A protein surface that mixes oily side chains with charged groups and exposed backbone poses a double problem: a binder has to cover the nonpolar atoms without leaving polar ones cut off from both water and a partner. The target here, a TlpA family protein disulfide reductase from Streptococcus, presents such a surface across its strands, helices and loops.

Target sequence: MLTSNEGAQVQLSDYKFRPKVVVFWASWCPDCQKELPIIQRLYDKYQDKVDFFMVDIVDGERETLETSHQFLRNQGFTFPVYIDQDLQAFKFFDVKAIPTIFIVDKDGIVKQIYVEQGSEEILSKDLKQLIND

The starting design is a helical minibinder of 90 residues: SREERVEEALAIARANFGDDFDPDDEIRAFSWALLLFVLGFTPEEIDAALAEISPEAFERFRRVREEAESGTGPSFAERWAELRRRARRQ

A model of the two together, with the target as the first chain:
Amino acid sequence: MLTSNEGAQVQLSDYKFRPKVVVFWASWCPDCQKELPIIQRLYDKYQDKVDFFMVDIVDGERETLETSHQFLRNQGFTFPVYIDQDLQAFKFFDVKAIPTIFIVDKDGIVKQIYVEQGSEEILSKDLKQLIND
Amino acid sequence: SREERVEEALAIARANFGDDFDPDDEIRAFSWALLLFVLGFTPEEIDAALAEISPEAFERFRRVREEAESGTGPSFAERWAELRRRARRQ
Repeated sequence: MLTSNEGAQVQLSDYKFRPKVVVFWASWCPDCQKELPIIQRLYDKYQDKVDFFMVDIVDGERETLETSHQFLRNQGFTFPVYIDQDLQAFKFFDVKAIPTIFIVDKDGIVKQIYVEQGSEEILSKDLKQLIND
Repeated sequence: SREERVEEALAIARANFGDDFDPDDEIRAFSWALLLFVLGFTPEEIDAALAEISPEAFERFRRVREEAESGTGPSFAERWAELRRRARRQ
């Protein structure tokens, strides 16, 4: 059946694929607590041109759905949050530390990886460049 | 179905990477896997797609994860930095 695959292929190869920011984090992590406000400001500025994937690593012990919801509510973050249940993606992608930030171009190529920190200036420069490419 | 998801994953590789896609290129394989993840593929589906497109890429990806988990090899971030250094020399 070629029609649905061809439609998906065309859509995936189009300008509809945008630069992406993928962030692995947890609410208990002090470095994440410093980084997430920076990511929120970038989201506020770039969400119409960049996709944000905020991946909360949930082990069911130190990070639970309840600790995640409570933290997000208290902080007032508005970026979309995705749950990595039982650390499946964290392990699969060999993410050893949090926060870890992947900067991905519109073609899906990882261009930068920032481990445990990324300044607003550096991240903003990356995003501006990828948006204009 | 799982077969449909694997077909979608392969179509994504062609659409986004075209003739430059080489599943044995570690950066491109990782990038493809991460793209699949953000598009909603599960780790199991991504592994199936890796195994389908290149058993060697699948084994390398699995081995990197196992060695990093056991502390006997570099993390992917460390490997990414090394791969970038090699690319600049060429």

Every verdict on binding comes from a prediction, and the structures too are computed rather than measured.

At the start, the binder's second helix lays F30, L34, F37 and V38 against a patch that includes target V22, F53, F93 and F102. Its third and fourth helices meet target F92, while its fifth reaches target I113. Each trial adds mutations to the template, the best design so far. Mutations always belong to the binder, and target residues are marked as such.

In trial 1, F76P and A81R are predicted to make the design bind no differently. F76 rests on target I113 and makes a backbone hydrogen bond to target D94, whereas proline only grazes that aspartate. Position 81 has no lasting contact before or after. New contacts with target M1 and L2 elsewhere may offset the loss, and the starting design remains the template.

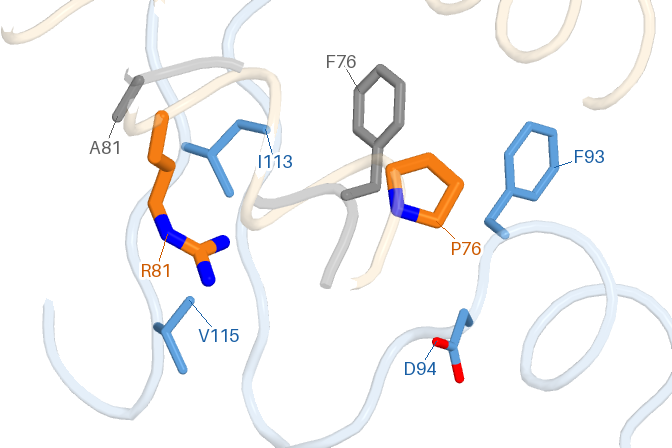
F76P and A81R near target F93, D94, I113 and V115, with old side chains in gray, new ones in orange and target residues in blue. Dashes in these pictures mark polar contacts in a single prediction; the text goes by what most predictions agree on, which may be fewer bonds.

Against the template, trial 2's D24E, A77I and A81R likely win on predicted binding. A77 hardly reaches target I113 and V115, but isoleucine settles against both, and R81 now brushes them. Loop position 24 stays out of contact. Better coverage of two nonpolar strand residues is a plausible cause, although the trial isolates no single mutation. All three are carried forward.

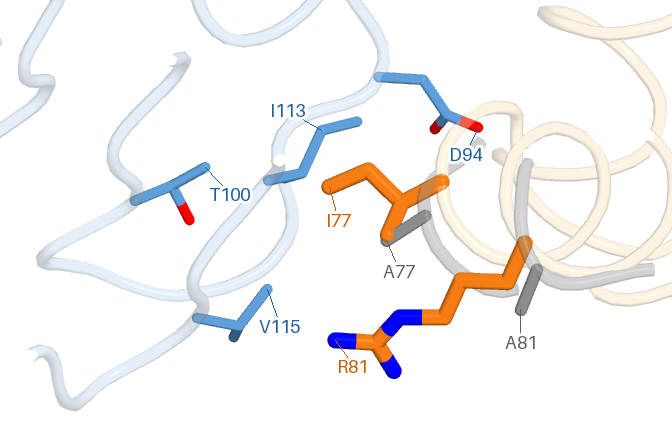
A77I and A81R beside target D94, T100, I113 and V115.

In trial 3, I46L, W80Y and R84I appear to have no effect on modelled binding. Leucine meets target F92 just as isoleucine does. W80 lies along target V110 through I113, a contact that tyrosine mostly surrenders. I84 covers much of that stretch, but without the arginine's hydrogen bonds to target K111 and Q112. The exchanges may cancel, and none is kept.

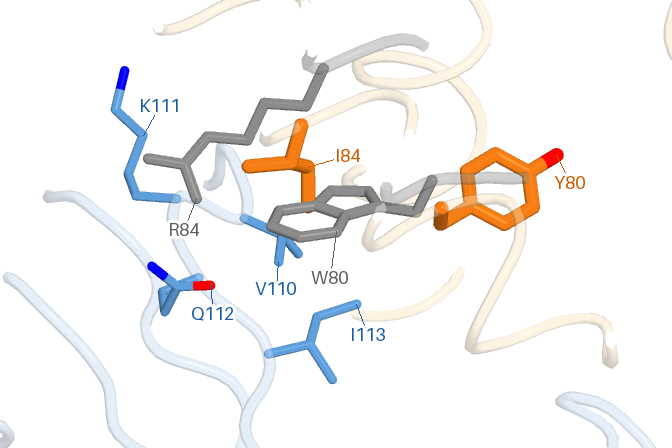
W80Y and R84I along target V110, K111, Q112 and I113.

Trial 4 introduces I12L and A15E, which leave predicted binding about the same. The binder's residue 12 switches partners from target L12 to target Y15, and glutamate at 15 gives up the alanine's faint touch on target L12. One nonpolar contact seems to stand in for another, and the template is unchanged.

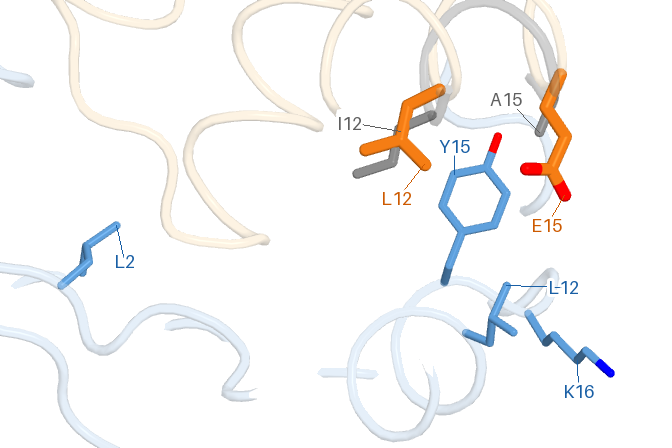
I12L and A15E near target L2, L12, Y15 and K16.

Set against the template, R28F and R84N in trial 5 likely tie on computed binding. Arginine and phenylalanine at 28 both lean on target I109. The shorter N84 loses the hydrogen bonds to target K111 and Q112, while binder N16 gains one to target Y15. The bonds from R84 may therefore be worth little, or their loss may be compensated. Neither mutation is retained.

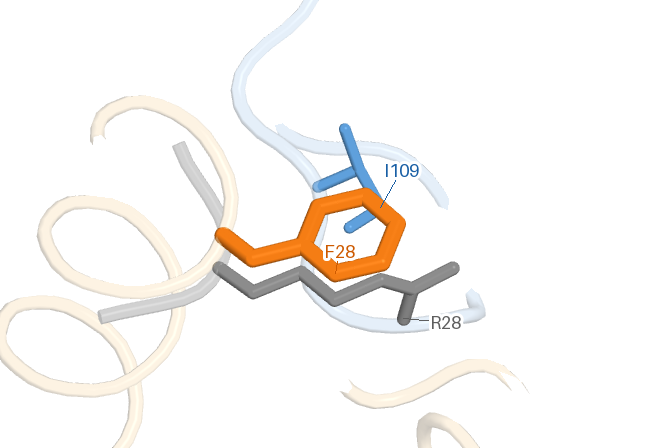
R28F next to target I109.

E7S and I77K, in trial 6, appear to impair modelled binding. Position 7 is off the interface in both forms. Lysine at 77 only skims target I113 and V115, where isoleucine sits snugly, and the binder shifts on the target. A flexible, charged side chain probably makes a poor cover for this nonpolar pair. The template stands.

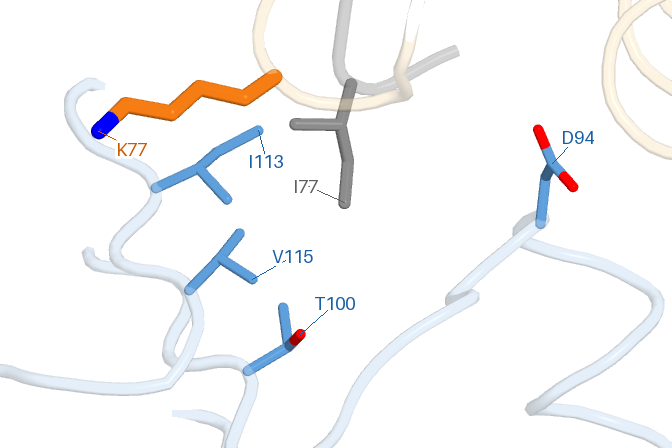
I77K with target D94, T100, I113 and V115.

With N16H and D47W in trial 7, the design is expected to bind much as before. N16 just reaches target D107, while histidine hydrogen-bonds to that residue's backbone and also lies against target Y15 and F17. Tryptophan at 47 keeps the aspartate's partner, target F92. The richer contacts do not explain the tie, and both mutations are dropped.

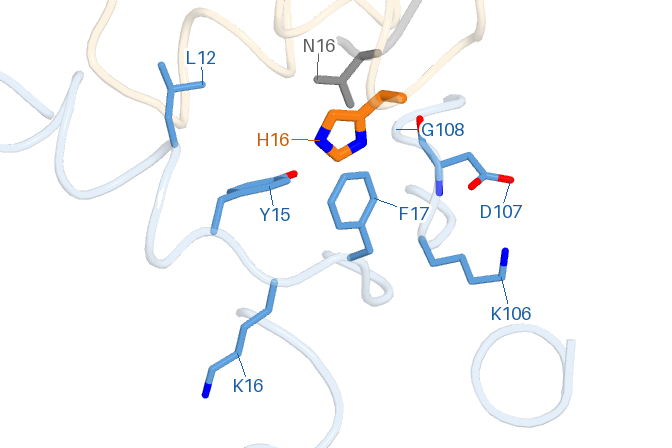
N16H among target Y15, F17, D107 and their neighbors.

Compared with the template, trial 8's I27L, I77A and R81A likely lose on predicted binding. The two alanines undo most of the fifth helix's contact with target I113 and V115, and L27 loses a light touch on target I109 and V110. This largely reverses trial 2, suggesting that the gain there comes from the fifth helix. The template keeps its residues.

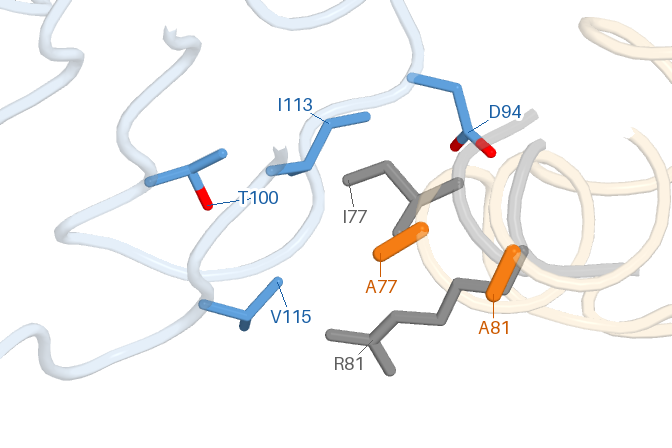
I77A and A81 in place of R81 (R81A), opposite target I113 and V115.

In trial 9, L34K and L39K appear to impair modelled binding severely. In the template, L34 nestles among target V22, F93 and F102, and L39 rests on target Y15. The mutant cannot be placed reliably on the target, so its contacts are unknown. Burying a lysine without a countercharge is costly, which makes position 34 the stronger suspect. Both mutations are discarded.

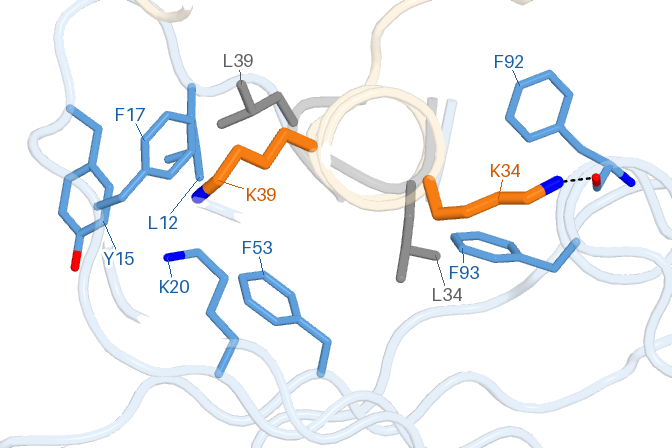
L34K and L39K with target Y15, F53, F93 and nearby residues.

V38N and D47V in trial 10 are predicted to make the design bind far worse. Residue 38 still meets target V22 and F53, and residue 47 still meets target F92, but the binder moves and its P43 leaves target Q88. Keeping the same neighbors does not preserve the chemistry: an amide against nonpolar groups probably sheds water without gaining hydrogen bonds. Neither mutation is adopted.

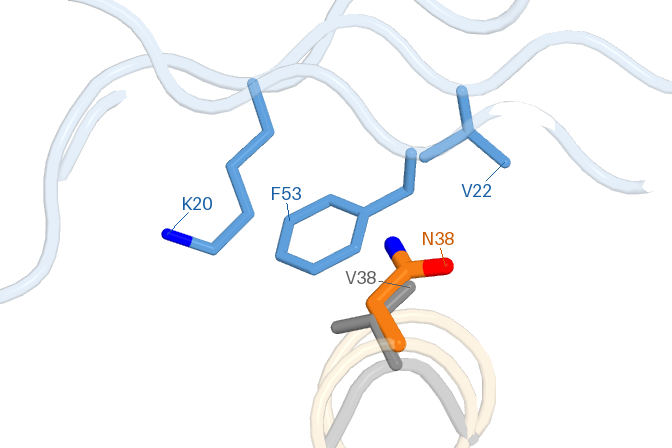
V38N facing target K20, V22 and F53.

Against the template, A11M, E69F and I77R in trial 11 likely lose on computed binding. Position 11 remains out of contact, and position 69 only grazes target K96 either way. The clearest change is at 77, where arginine leaves target I113 and scarcely reaches target V115, much as lysine loosens those contacts. The template stays.

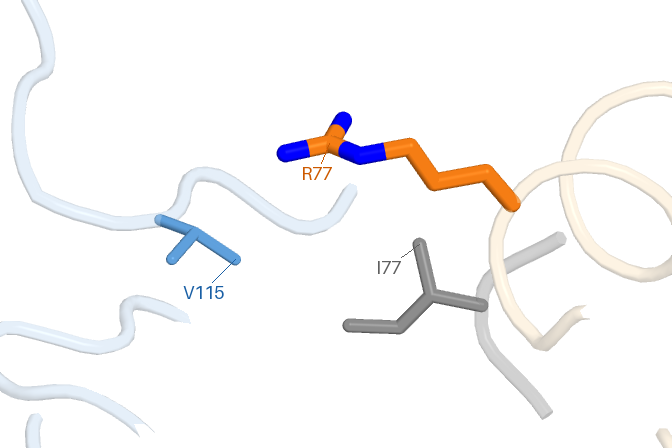
I77R near target V115, with the old binder laid onto the new pose.

Trial 12 pairs S31A with F37S, and they appear to weaken modelled binding. Alanine lacks the hydroxyl with which S31 bonds to the backbone of target V110. F37 spans target V55, A89 and F93, while serine reaches only the last of these. Either the missing bond or the missing ring could account for the decline, and the pair is set aside.

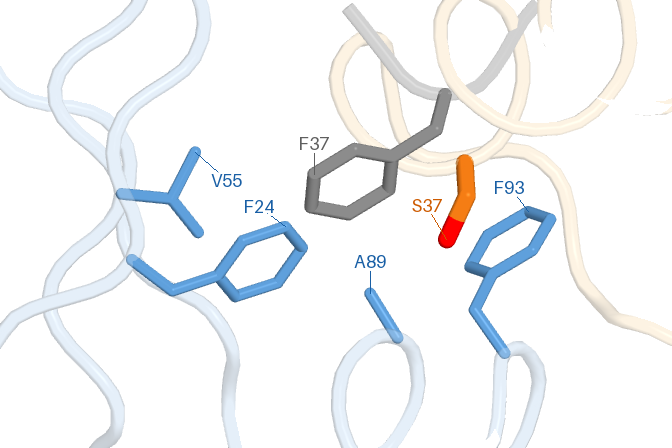
F37S with target F24, V55, A89 and F93.

In trial 13, E24D, P43E and I77R are expected to make the design bind worse. Position 24 again has no steady partner. Glutamate at 43 keeps the proline's contact with target F92 but not with target Q88. Arginine at 77 holds on to target V115 and loses target I113, a recurring loss that may matter here too. Nothing is carried forward.

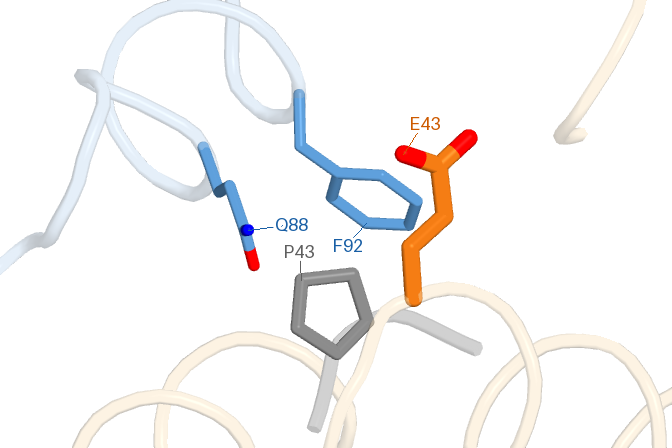
P43E beside target Q88 and F92.

Relative to the template, S31A and V38I in trial 14 likely lose on predicted binding. The serine's hydrogen bond to target V110 disappears again. Isoleucine at 38 keeps target V22 and F53 and adds target K20, but binder L34 slips off target V22. Two losses involving S31A point toward the hydroxyl, although crowding at 38 remains possible. The template is retained.

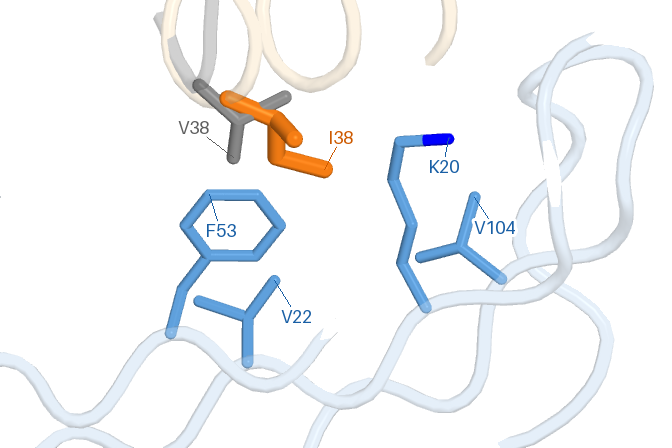
V38I among target K20, V22, F53 and V104.

F61Y and A68G, in trial 15, appear to impair computed binding. F61 lies against target F92, while tyrosine makes no lasting contact. Glycine at 68 preserves the backbone hydrogen bond to target K96. The added hydroxyl may fit poorly, or glycine may loosen the fourth helix. Neither mutation is kept.

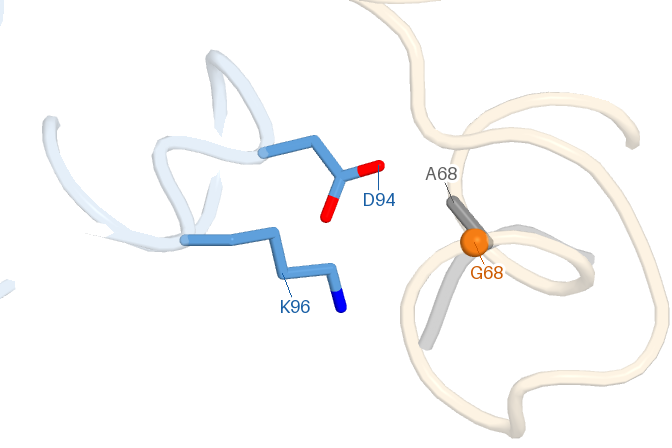
A68G near target D94 and K96.

In trial 16, F61M and F76P are predicted to make the design bind better. Methionine maintains the contact with target F92, and proline fits against target F93 and D94, which F76 only brushes in this template. Elsewhere, binder A33 gains contact with target F92 as binder I46 and D47 lose it. F76P is also part of the tie in trial 1, so the gain may reflect M61 or the changed surroundings, now including I77. Both mutations join the template.

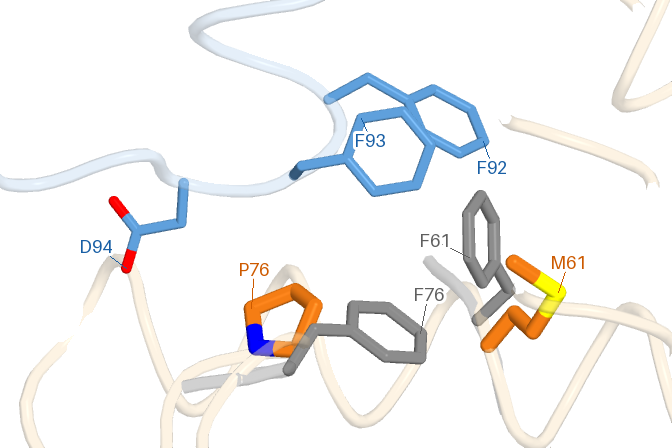
F61M and F76P with target F92, F93 and D94.

Against this template, P43A and V64A in trial 17 likely win on modelled binding. P43 rests on target Q88 and F92, whereas alanine makes a backbone hydrogen bond to target Q88, and binder I46 regains target F92. Alanine has the backbone NH that proline lacks, which offers an explanation. Position 64 has no steady target contact either way but could act through the binder's fold. Both mutations are carried forward.

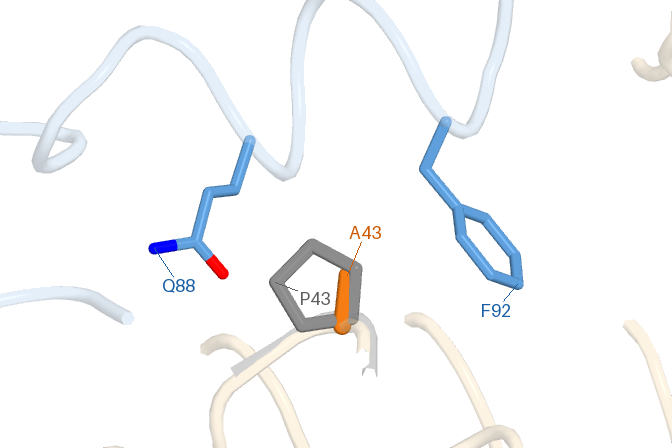
P43A alongside target Q88 and F92.

In trial 18, L34Y and D47F appear to impair predicted binding greatly. L34 fits among target V22, F93 and F102, and D47 lightly touches target F92, but no trustworthy arrangement emerges for the mutant. Since position 47 accepts tryptophan in trial 7, the likelier cause is a bulky, hydroxyl-bearing ring forced into the leucine's space. The template is left as it is.

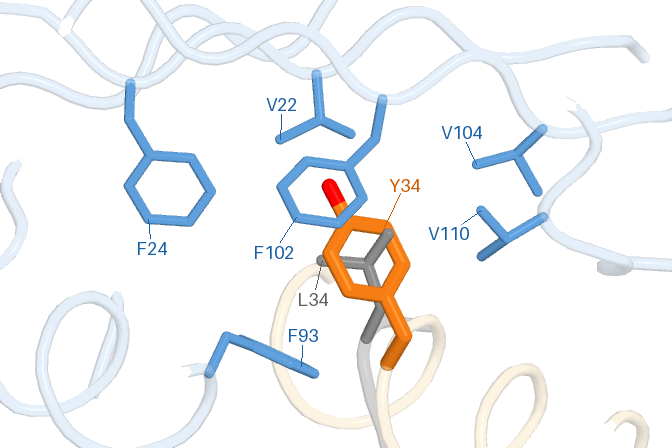
L34Y amid target V22, F24, F93, F102, V104 and V110.

The best design overall comes from trial 17. It carries D24E, P43A, F61M, V64A, F76P, A77I and A81R, and is predicted to bind far better than the start, with a confidently modelled interface.

Final sequence: SREERVEEALAIARANFGDDFDPEDEIRAFSWALLLFVLGFTAEEIDAALAEISPEAFERMRRAREEAESGTGPSPIERWRELRRRARRQ

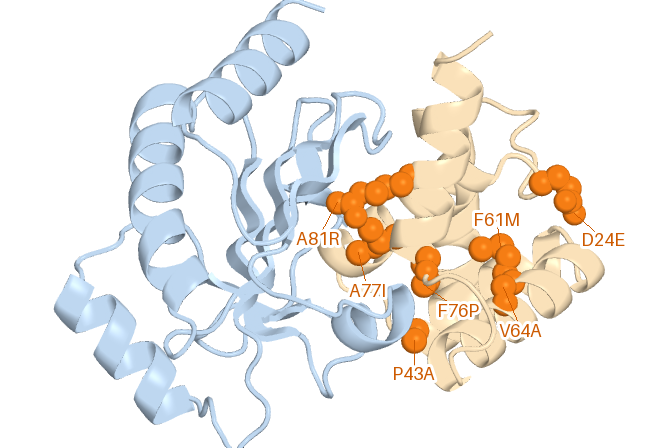
The whole final complex, with the target in pale blue, the binder in pale orange and side chains that differ from the start as orange spheres.

The predictions favor a binder whose second helix presents a closely fitted nonpolar face to target V22, F53, F93 and F102. That means leucine at 34, valine at 38 and phenylalanine at 37, alongside the untested F30, with serine at 31 bonding to the backbone of target V110. Around this center, they favor isoleucine at 77 over target I113, methionine at 61 together with proline at 76, and alanine at 43 with its backbone available to target Q88. Because the mutations come in groups, each of these preferences is an inference.

Binder positions 12, 16, 28, 80 and 84 seem more forgiving, and added contacts there need not improve predicted binding. What the predictions counsel against is charge or a bulky polar ring at 34, an amide at 38, a charged or very small residue at 77, and removing the hydroxyl at 31 or the ring at 37.